Interviewer: The target is a Cupin 2 domain-containing protein from Bilophila: MNGKRNILFVDKDAYPSLEEPELFDTLAAGAGSIRVERIVSNGQVTPEGEWYDQDLDEWVVVLEGEARLHYMDGEEVGLKKGDSLFLPKRRKHRVVYTSSPCIWLAIHADLLTPQSVVADAI

The starting antibody Fv, numbered sequentially along each chain, is: VH: EVQLVESGAEVKKPGASVKVSCKASGYLFTNDIIHWVRQAPGQRLEWMGWIMFGRFYTKYSQKFQDRVTITRDTSASTAYMELSSLRSEDTAIYYCARSEGPSTDEDGRRKSVAMDYWGQGTLVTVSS VL: QSALTQPASVSGSPGQSITISCTGTSSDFGKRNYVSWFQQHPGKAPKLMLYDVSKRPSGVSSRFSGSKSGNTASLTISGLQAEDEADYYCSSDPRGKDMVFGGGTKLTVL

Co-folded model of the target and the binder:
Amino acid sequence: MNGKRNILFVDKDAYPSLEEPELFDTLAAGAGSIRVERIVSNGQVTPEGEWYDQDLDEWVVVLEGEARLHYMDGEEVGLKKGDSLFLPKRRKHRVVYTSSPCIWLAIHADLLTPQSVVADAI
Amino acid sequence: EVQLVESGAEVKKPGASVKVSCKASGYLFTNDIIHWVRQAPGQRLEWMGWIMFGRFYTKYSQKFQDRVTITRDTSASTAYMELSSLRSEDTAIYYCARSEGPSTDEDGRRKSVAMDYWGQGTLVTVSS
Amino acid sequence: QSALTQPASVSGSPGQSITISCTGTSSDFGKRNYVSWFQQHPGKAPKLMLYDVSKRPSGVSSRFSGSKSGNTASLTISGLQAEDEADYYCSSDPRGKDMVFGGGTKLTVL
Repeated sequence: MNGKRNILFVDKDAYPSLEEPELFDTLAAGAGSIRVERIVSNGQVTPEGEWYDQDLDEWVVVLEGEARLHYMDGEEVGLKKGDSLFLPKRRKHRVVYTSSPCIWLAIHADLLTPQSVVADAI
Repeated sequence: EVQLVESGAEVKKPGASVKVSCKASGYLFTNDIIHWVRQAPGQRLEWMGWIMFGRFYTKYSQKFQDRVTITRDTSASTAYMELSSLRSEDTAIYYCARSEGPSTDEDGRRKSVAMDYWGQGTLVTVSS
Repeated sequence: QSALTQPASVSGSPGQSITISCTGTSSDFGKRNYVSWFQQHPGKAPKLMLYDVSKRPSGVSSRFSGSKSGNTASLTISGLQAEDEADYYCSSDPRGKDMVFGGGTKLTVL
């Protein structure tokens, strides 16, 4: 898995009946200071030859439009409305395409990896 | 990592009630579930019910629904199970156990829930 | 409350493999394969060994594996060791019904 998850999609059989509890999904977890931002792109991309190399983990979701990212190791990820992505700290990446518009919600913090989200203190 | 610590052993007479506590150390998400499961001497595990720790959902086993009440105090990180109208056959070890609440995986399908952390058990003895 | 059926006891020698079965009805398992297995040593709380039929929690040896065919789930322990001697319980979490446990299997390592 490339860390991508569409947060709008729920399998038809997963919806609760009225007699069942709601479904509660932890999409990201972490400790310490947190920064939440909305990013508005209108076709902007990372300049040629430049790479993001971040000190904090990032969890990001596309709320409107679409985008494409390239990792320095050659992996590519396309994101459309509802797609979320976990970006590990220090993993170099660049945005190579954004739609007009593309609206993102991003969380920057020391995050747990998606497969190791746990209920206890780290 | 979550640790669950239960209250001490109790001796009760038939007809009385018992209230067992289960205190979590570490972090519980508001949608985590605390189950109550009992085990009579030499017998199988019996599920009694659960409570979603920071929400308003509770479920009781059909066998126990008329005698069991499960509650919690979120500020104390503690869940409680109270069993009323005790009989000798209620003599058992009462465990609390934690699982994640109802959720979906990355494909939008329901995840299974698993009781991954257990309390040490509380012996309740009912004798005349 | 219904129960899943397990053999009362199973035995094996160190280094061998053993399998413990867990049989129920289709309603005991429901549409989803939410089967867990627990190990319980005398005087101790149960420990989760497998969930979702075959998934291992962190820290559980790969000697423990699981499968399910129809209404029978199986726990297999390979390379038996003395510390594997314990009681083993299966459970199922059928949607819309009470959670159920098996009757338990005592594993003896000879």

Designer: Every structure and outcome here is a computed prediction, untested by experiment.

Interviewer: What is your verdict on heavy E106->F: a help, a hindrance, or neither?

Designer: A predicted help. The glutamate lies against target R5, while the phenylalanine reaches both R5 and G3 as the pose shifts. A broad ring may cover this patch better than a carboxylate does. The substitution enters the parent sequence.

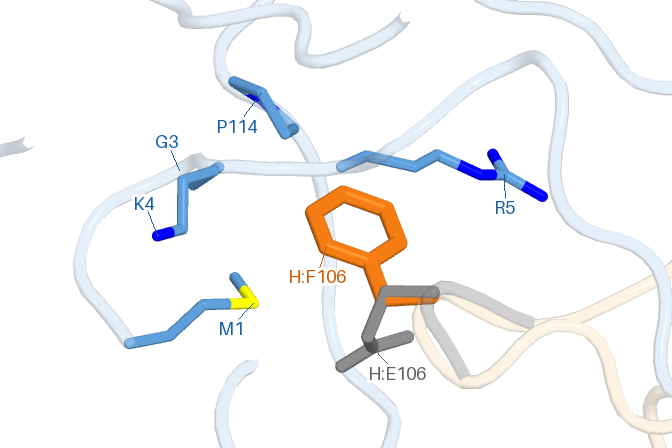
Heavy E106->F near target G3, K4 and R5, with the old side chain gray, the new one orange and target residues blue. The close-ups each come from a single predicted structure, whose polar contacts are dashed; the text follows the consensus of the predictions, so the two can differ.

Interviewer: With heavy R55->Q, would the antibody hold on more firmly?

Designer: Yes, more firmly in the model. Both side chains rest against target F24, so the contacts don't explain the gain. Possibly a neutral amide is easier to partly bury there than a charge. This substitution also stays.

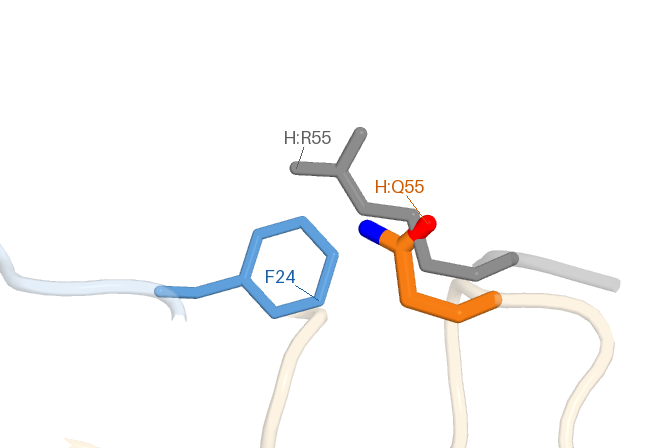
Heavy R55->Q beside target F24.

Interviewer: Up, down, or flat: binding after heavy T104->Y?

Designer: Predicted to go sharply down. The threonine hydrogen-bonds to target R5 and D25 through both backbone and side chain. The mutant has no reliable pose, so I can only infer that tyrosine is too bulky for this polar site. Threonine stays.

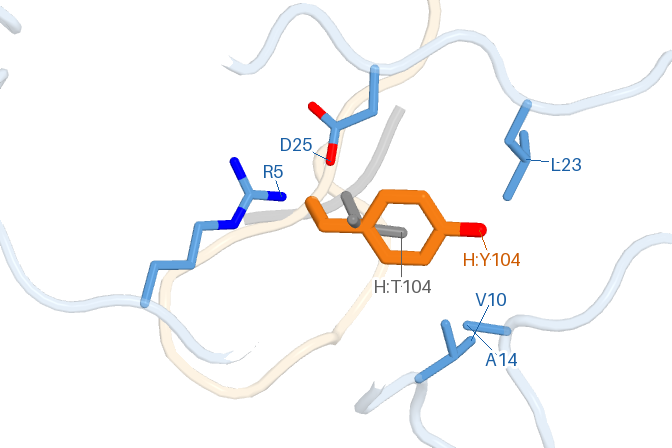
Heavy T104->Y with target R5, L23 and D25.

Interviewer: Tell me whether heavy D107->I together with heavy K111->W affects binding.

Designer: It seems to: predicted binding weakens greatly. The aspartate only grazes target F9, and the lysine has no consistent partner. The mutant cannot be placed confidently. Swapping two charges for bulky hydrophobic groups might disturb heavy CDR3, but neither can be blamed alone. Both are dropped.

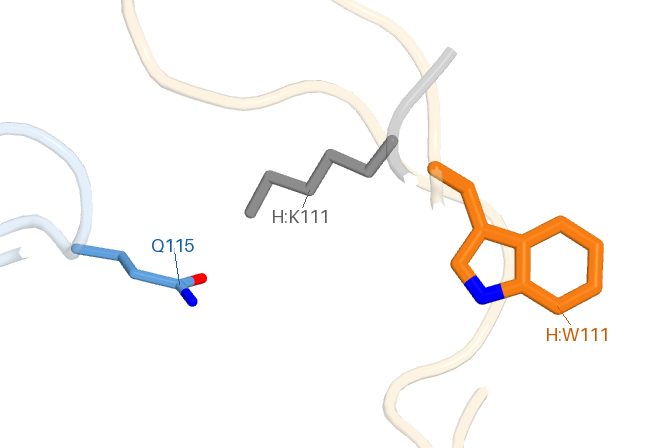
Heavy K111->W near target Q115, with the mutant laid onto the parent's pose.

Interviewer: Is heavy E100->H with heavy R110->V a help, a hindrance, or neither?

Designer: A hindrance, by prediction. Histidine meets target A119, where glutamate has no stable contact. Valine still touches target A14, but loses arginine's hydrogen bond to that backbone and its salt bridge to target E20. The pose shifts, and light R95 releases the backbone of target D13 and Y15. Those polar losses may outweigh the new contacts, though the substitutions aren't separated. Neither is kept.

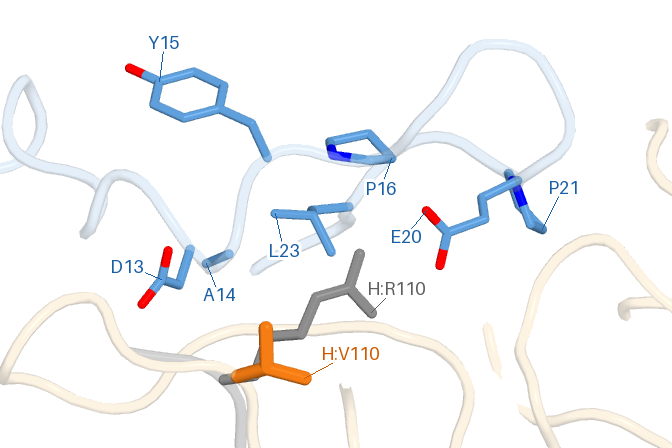
Heavy R110->V with target A14, E20 and L23.

Interviewer: Would light R95->Q give a firmer hold?

Designer: No, the modelled hold is about as firm as before. Arginine bonds to the backbone of target D13 and Y15 and pairs with E20, whereas glutamine just brushes E20. However, light R32 picks up target D13 and E20, which may compensate. The parent sequence stands.

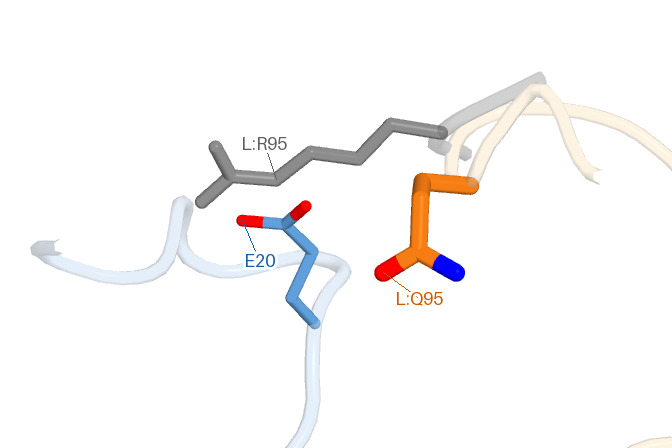
Light R95->Q beside target E20, with the parent laid onto the mutant's pose.

Interviewer: Up, down, or flat after heavy T104->S?

Designer: Down, in the prediction. Serine keeps the hydrogen bonds to target R5 and D25, so those don't account for it. Threonine's extra methyl may fill space or steady the hydroxyl's orientation. Threonine remains.

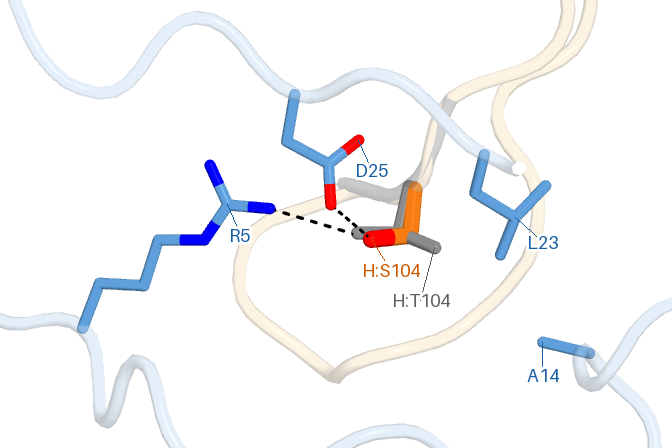
Heavy T104->S with target R5, A14, L23 and D25.

Interviewer: Does light R95->K affect binding?

Designer: It doesn't appear to in the model. Lysine lies against target E20 without arginine's hydrogen bonds or salt bridge, and light R32 again pairs with that glutamate. A second arginine nearby seems to make this position forgiving. The parent sequence is unchanged.

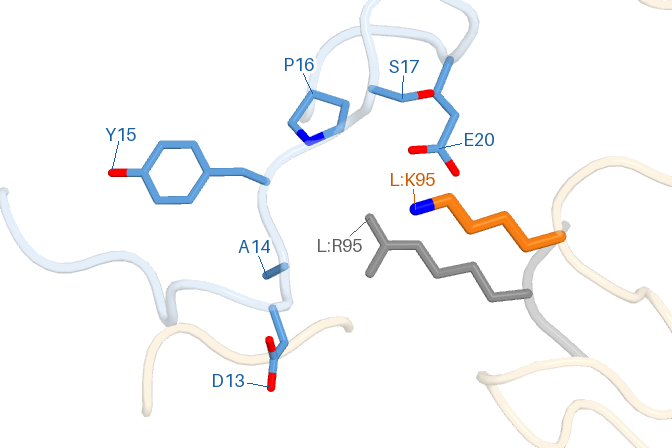
Light R95->K with target D13, Y15 and E20.

Interviewer: Could you give me your verdict on heavy G108->D?

Designer: A large predicted hindrance. Aspartate keeps glycine's backbone hydrogen bond with target D11, adding a salt bridge to R5 and contact with F9. But the pose shifts: heavy T104 loses its backbone bond to target R5, and heavy F106 leaves target G3. An attractive new charge pair apparently comes at the expense of the loop's fit, so glycine stays.

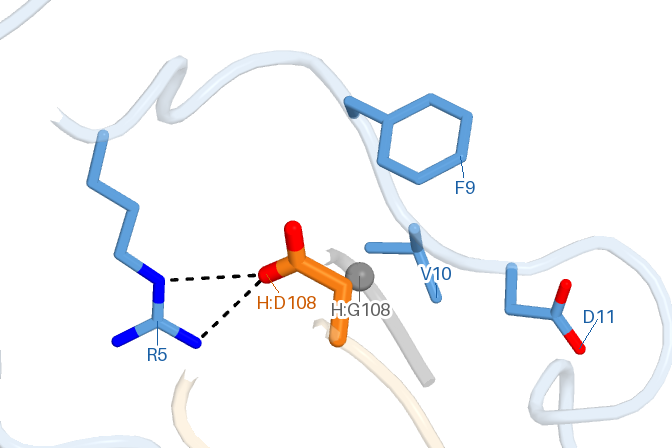
Heavy G108->D with target R5, F9 and D11.

Interviewer: Would the antibody hold more firmly with heavy G108->L?

Designer: No, it is expected to hold far less firmly. Glycine bonds backbone to backbone with target D11, while the leucine mutant gives no trustworthy pose to compare. Leucine is neutral, so charge alone seems unlikely to be this position's problem. It is set aside.

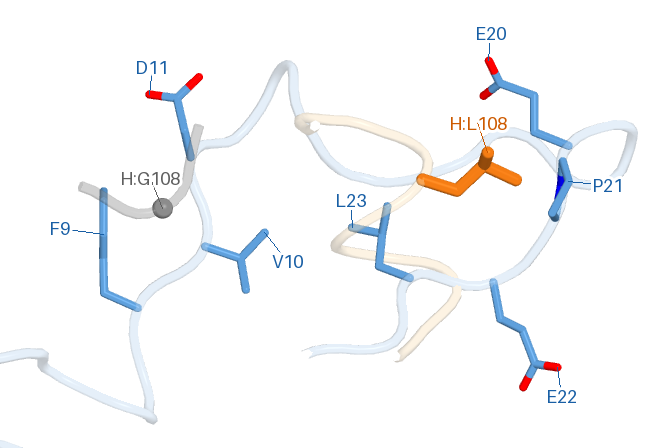
Heavy G108->L laid onto the parent's pose, with target F9, V10 and D11.

Interviewer: Up, down, or flat: heavy E100->L plus heavy D116->F?

Designer: Predicted binding goes up. Neither acidic residue contacts the target consistently, but leucine settles against target D120 and I122, and phenylalanine against D120 and A121. Heavy R98 also reaches target I122, while heavy F106 and K111 engage target V118. Replacing negative charges with hydrophobic surface plausibly suits this tail, which is largely nonpolar around an aspartate. The credit belongs to the pair, and both join the parent sequence.

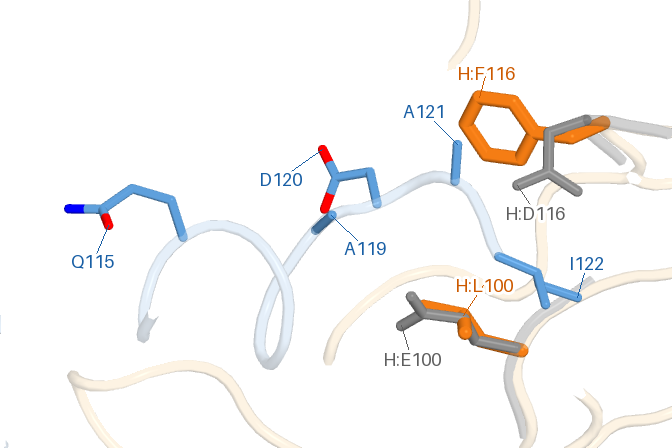
Heavy E100->L and D116->F with target D120, A121 and I122.

Interviewer: Tell me whether heavy Y57->D changes binding.

Designer: It seems to: computed binding weakens. Tyrosine lies against target P21 and F24 and hydrogen-bonds to the backbone and side chain of E22. Aspartate scarcely reaches P21, and elsewhere light Y51 and K55 lose target D120. It is probably too short, with a charge unwelcome near target E22. Tyrosine is retained.

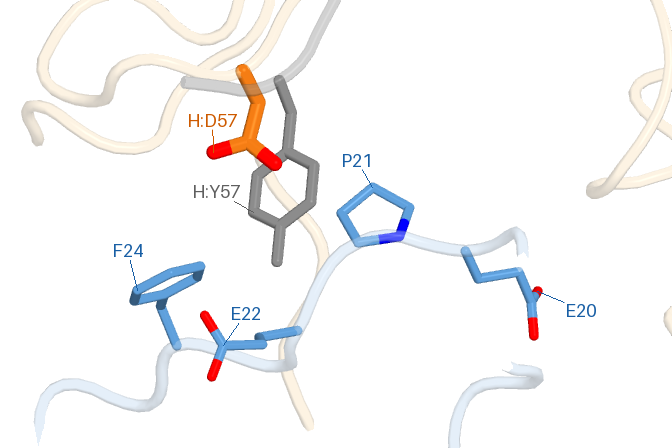
Heavy Y57->D with target P21, E22 and F24.

Interviewer: Heavy G108->S: help, hindrance, or neither?

Designer: A severe hindrance, as modelled. No dependable pose shows whether the bond to target D11 survives. Since small serine fares badly alongside aspartate and leucine, the loop probably needs a backbone shape that only glycine adopts easily. The parent sequence keeps it.

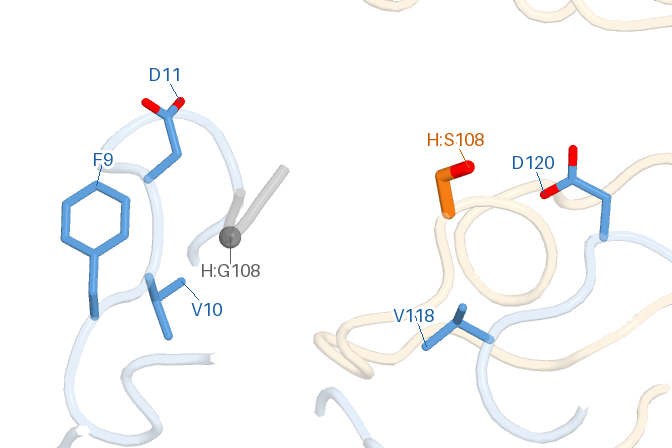
Heavy G108->S laid onto the parent's pose, with target F9, V10 and D11.

Interviewer: Would heavy S99->P make the hold firmer?

Designer: No, the predicted hold is much weaker. Serine only skims target I122, and proline has no lasting contact. Heavy Y117 gains target A121, but heavy R98 and L100 lose target I122, and heavy K111 loses its bond to target A119. Proline's constrained backbone may pull these neighbours out of place. It is not kept.

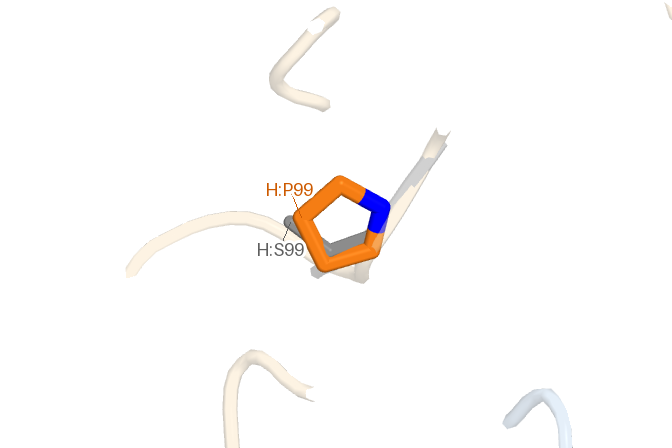
Heavy S99->P, with the parent laid onto the mutant's pose and no target residue close enough to draw.

Interviewer: Up, down, or flat with heavy L100->R and heavy F106->D together?

Designer: Far down, by prediction. Arginine keeps leucine's contact with target I122 and bonds to the A119 backbone, but no longer lies against D120. Where phenylalanine covers target G3, K4, R5 and V118, aspartate makes only glancing contact. Light K55 also loses its salt bridge to target D120. Lost hydrophobic packing is a likely cause, though I can't apportion it. Both are discarded.

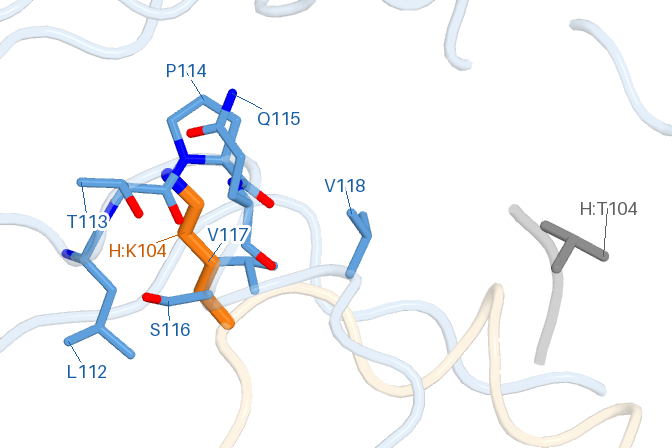
Heavy T104->K laid onto the parent's pose, near target P114, Q115 and V118.

Interviewer: And what of heavy T104->K paired with heavy G108->L, the mutant that comes just before that one: does it affect binding?

Designer: It seems to: predicted binding weakens greatly. In the parent, threonine bonds to target R5 and D25, and glycine to target D11. The mutant has no credible pose. Leucine is already very damaging alone, so lysine's share is unknown, although a long positive side chain seems ill suited beside target R5. Like the L100->R and F106->D pair, this one leaves the parent sequence unchanged.

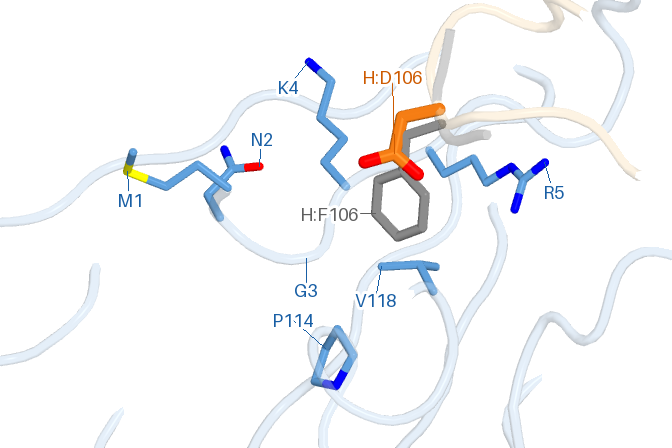
Heavy F106->D with target G3, K4, R5 and V118.

Interviewer: What is your verdict on heavy P102->F?

Designer: Neither help nor hindrance, really, in the prediction. Both residues touch target P21 and form a backbone hydrogen bond with target F24. That bond needs no particular side chain, which may explain the tolerance. Proline stays.

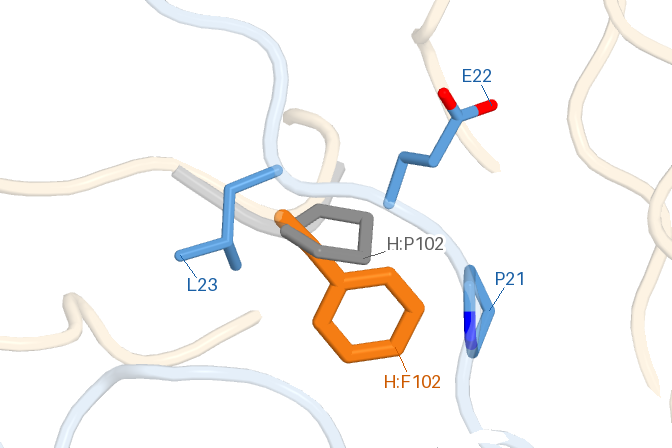
Heavy P102->F with target P21, E22 and L23.

Interviewer: Which design comes out best overall?

Designer: The one carrying heavy R55->Q, E100->L, E106->F and D116->F. It is predicted to bind far better than the start, with moderate confidence in its interface: VH: EVQLVESGAEVKKPGASVKVSCKASGYLFTNDIIHWVRQAPGQRLEWMGWIMFGQFYTKYSQKFQDRVTITRDTSASTAYMELSSLRSEDTAIYYCARSLGPSTDFDGRRKSVAMFYWGQGTLVTVSS VL: QSALTQPASVSGSPGQSITISCTGTSSDFGKRNYVSWFQQHPGKAPKLMLYDVSKRPSGVSSRFSGSKSGNTASLTISGLQAEDEADYYCSSDPRGKDMVFGGGTKLTVL

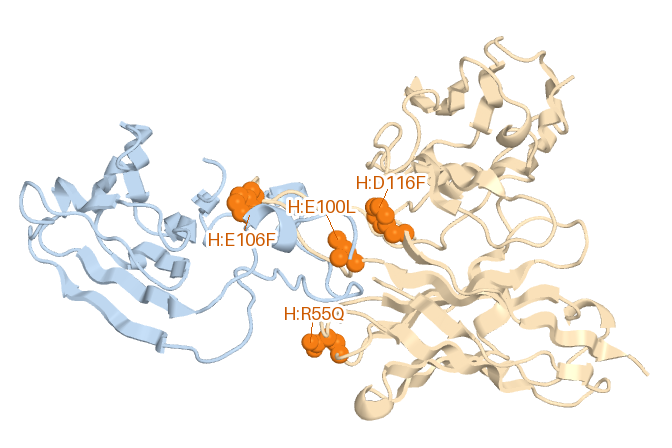
The whole final complex, with the target pale blue, the antibody pale orange and the changed side chains as orange spheres.

Interviewer: What does this target want from a binder?

Designer: The predictions favor a heavy CDR3 with precise polar contacts and hydrophobic packing around them. Heavy T104 bonds to target R5 and D25, heavy G108 to target D11, and heavy R110, probably worth keeping, to target A14. Phenylalanine at heavy 106 suits the patch around target R5, while heavy L100 and F116 together engage the target's tail, from D120 to I122. Around target F24, the models favor tyrosine at heavy 57 and glutamine over arginine at heavy 55.

Light 95 and heavy 102 tolerate the replacements tried. The predictions argue against replacing heavy G108, enlarging or trimming heavy T104, putting proline at heavy 99, or having acidic residues in place of the rings at heavy 57 and 106.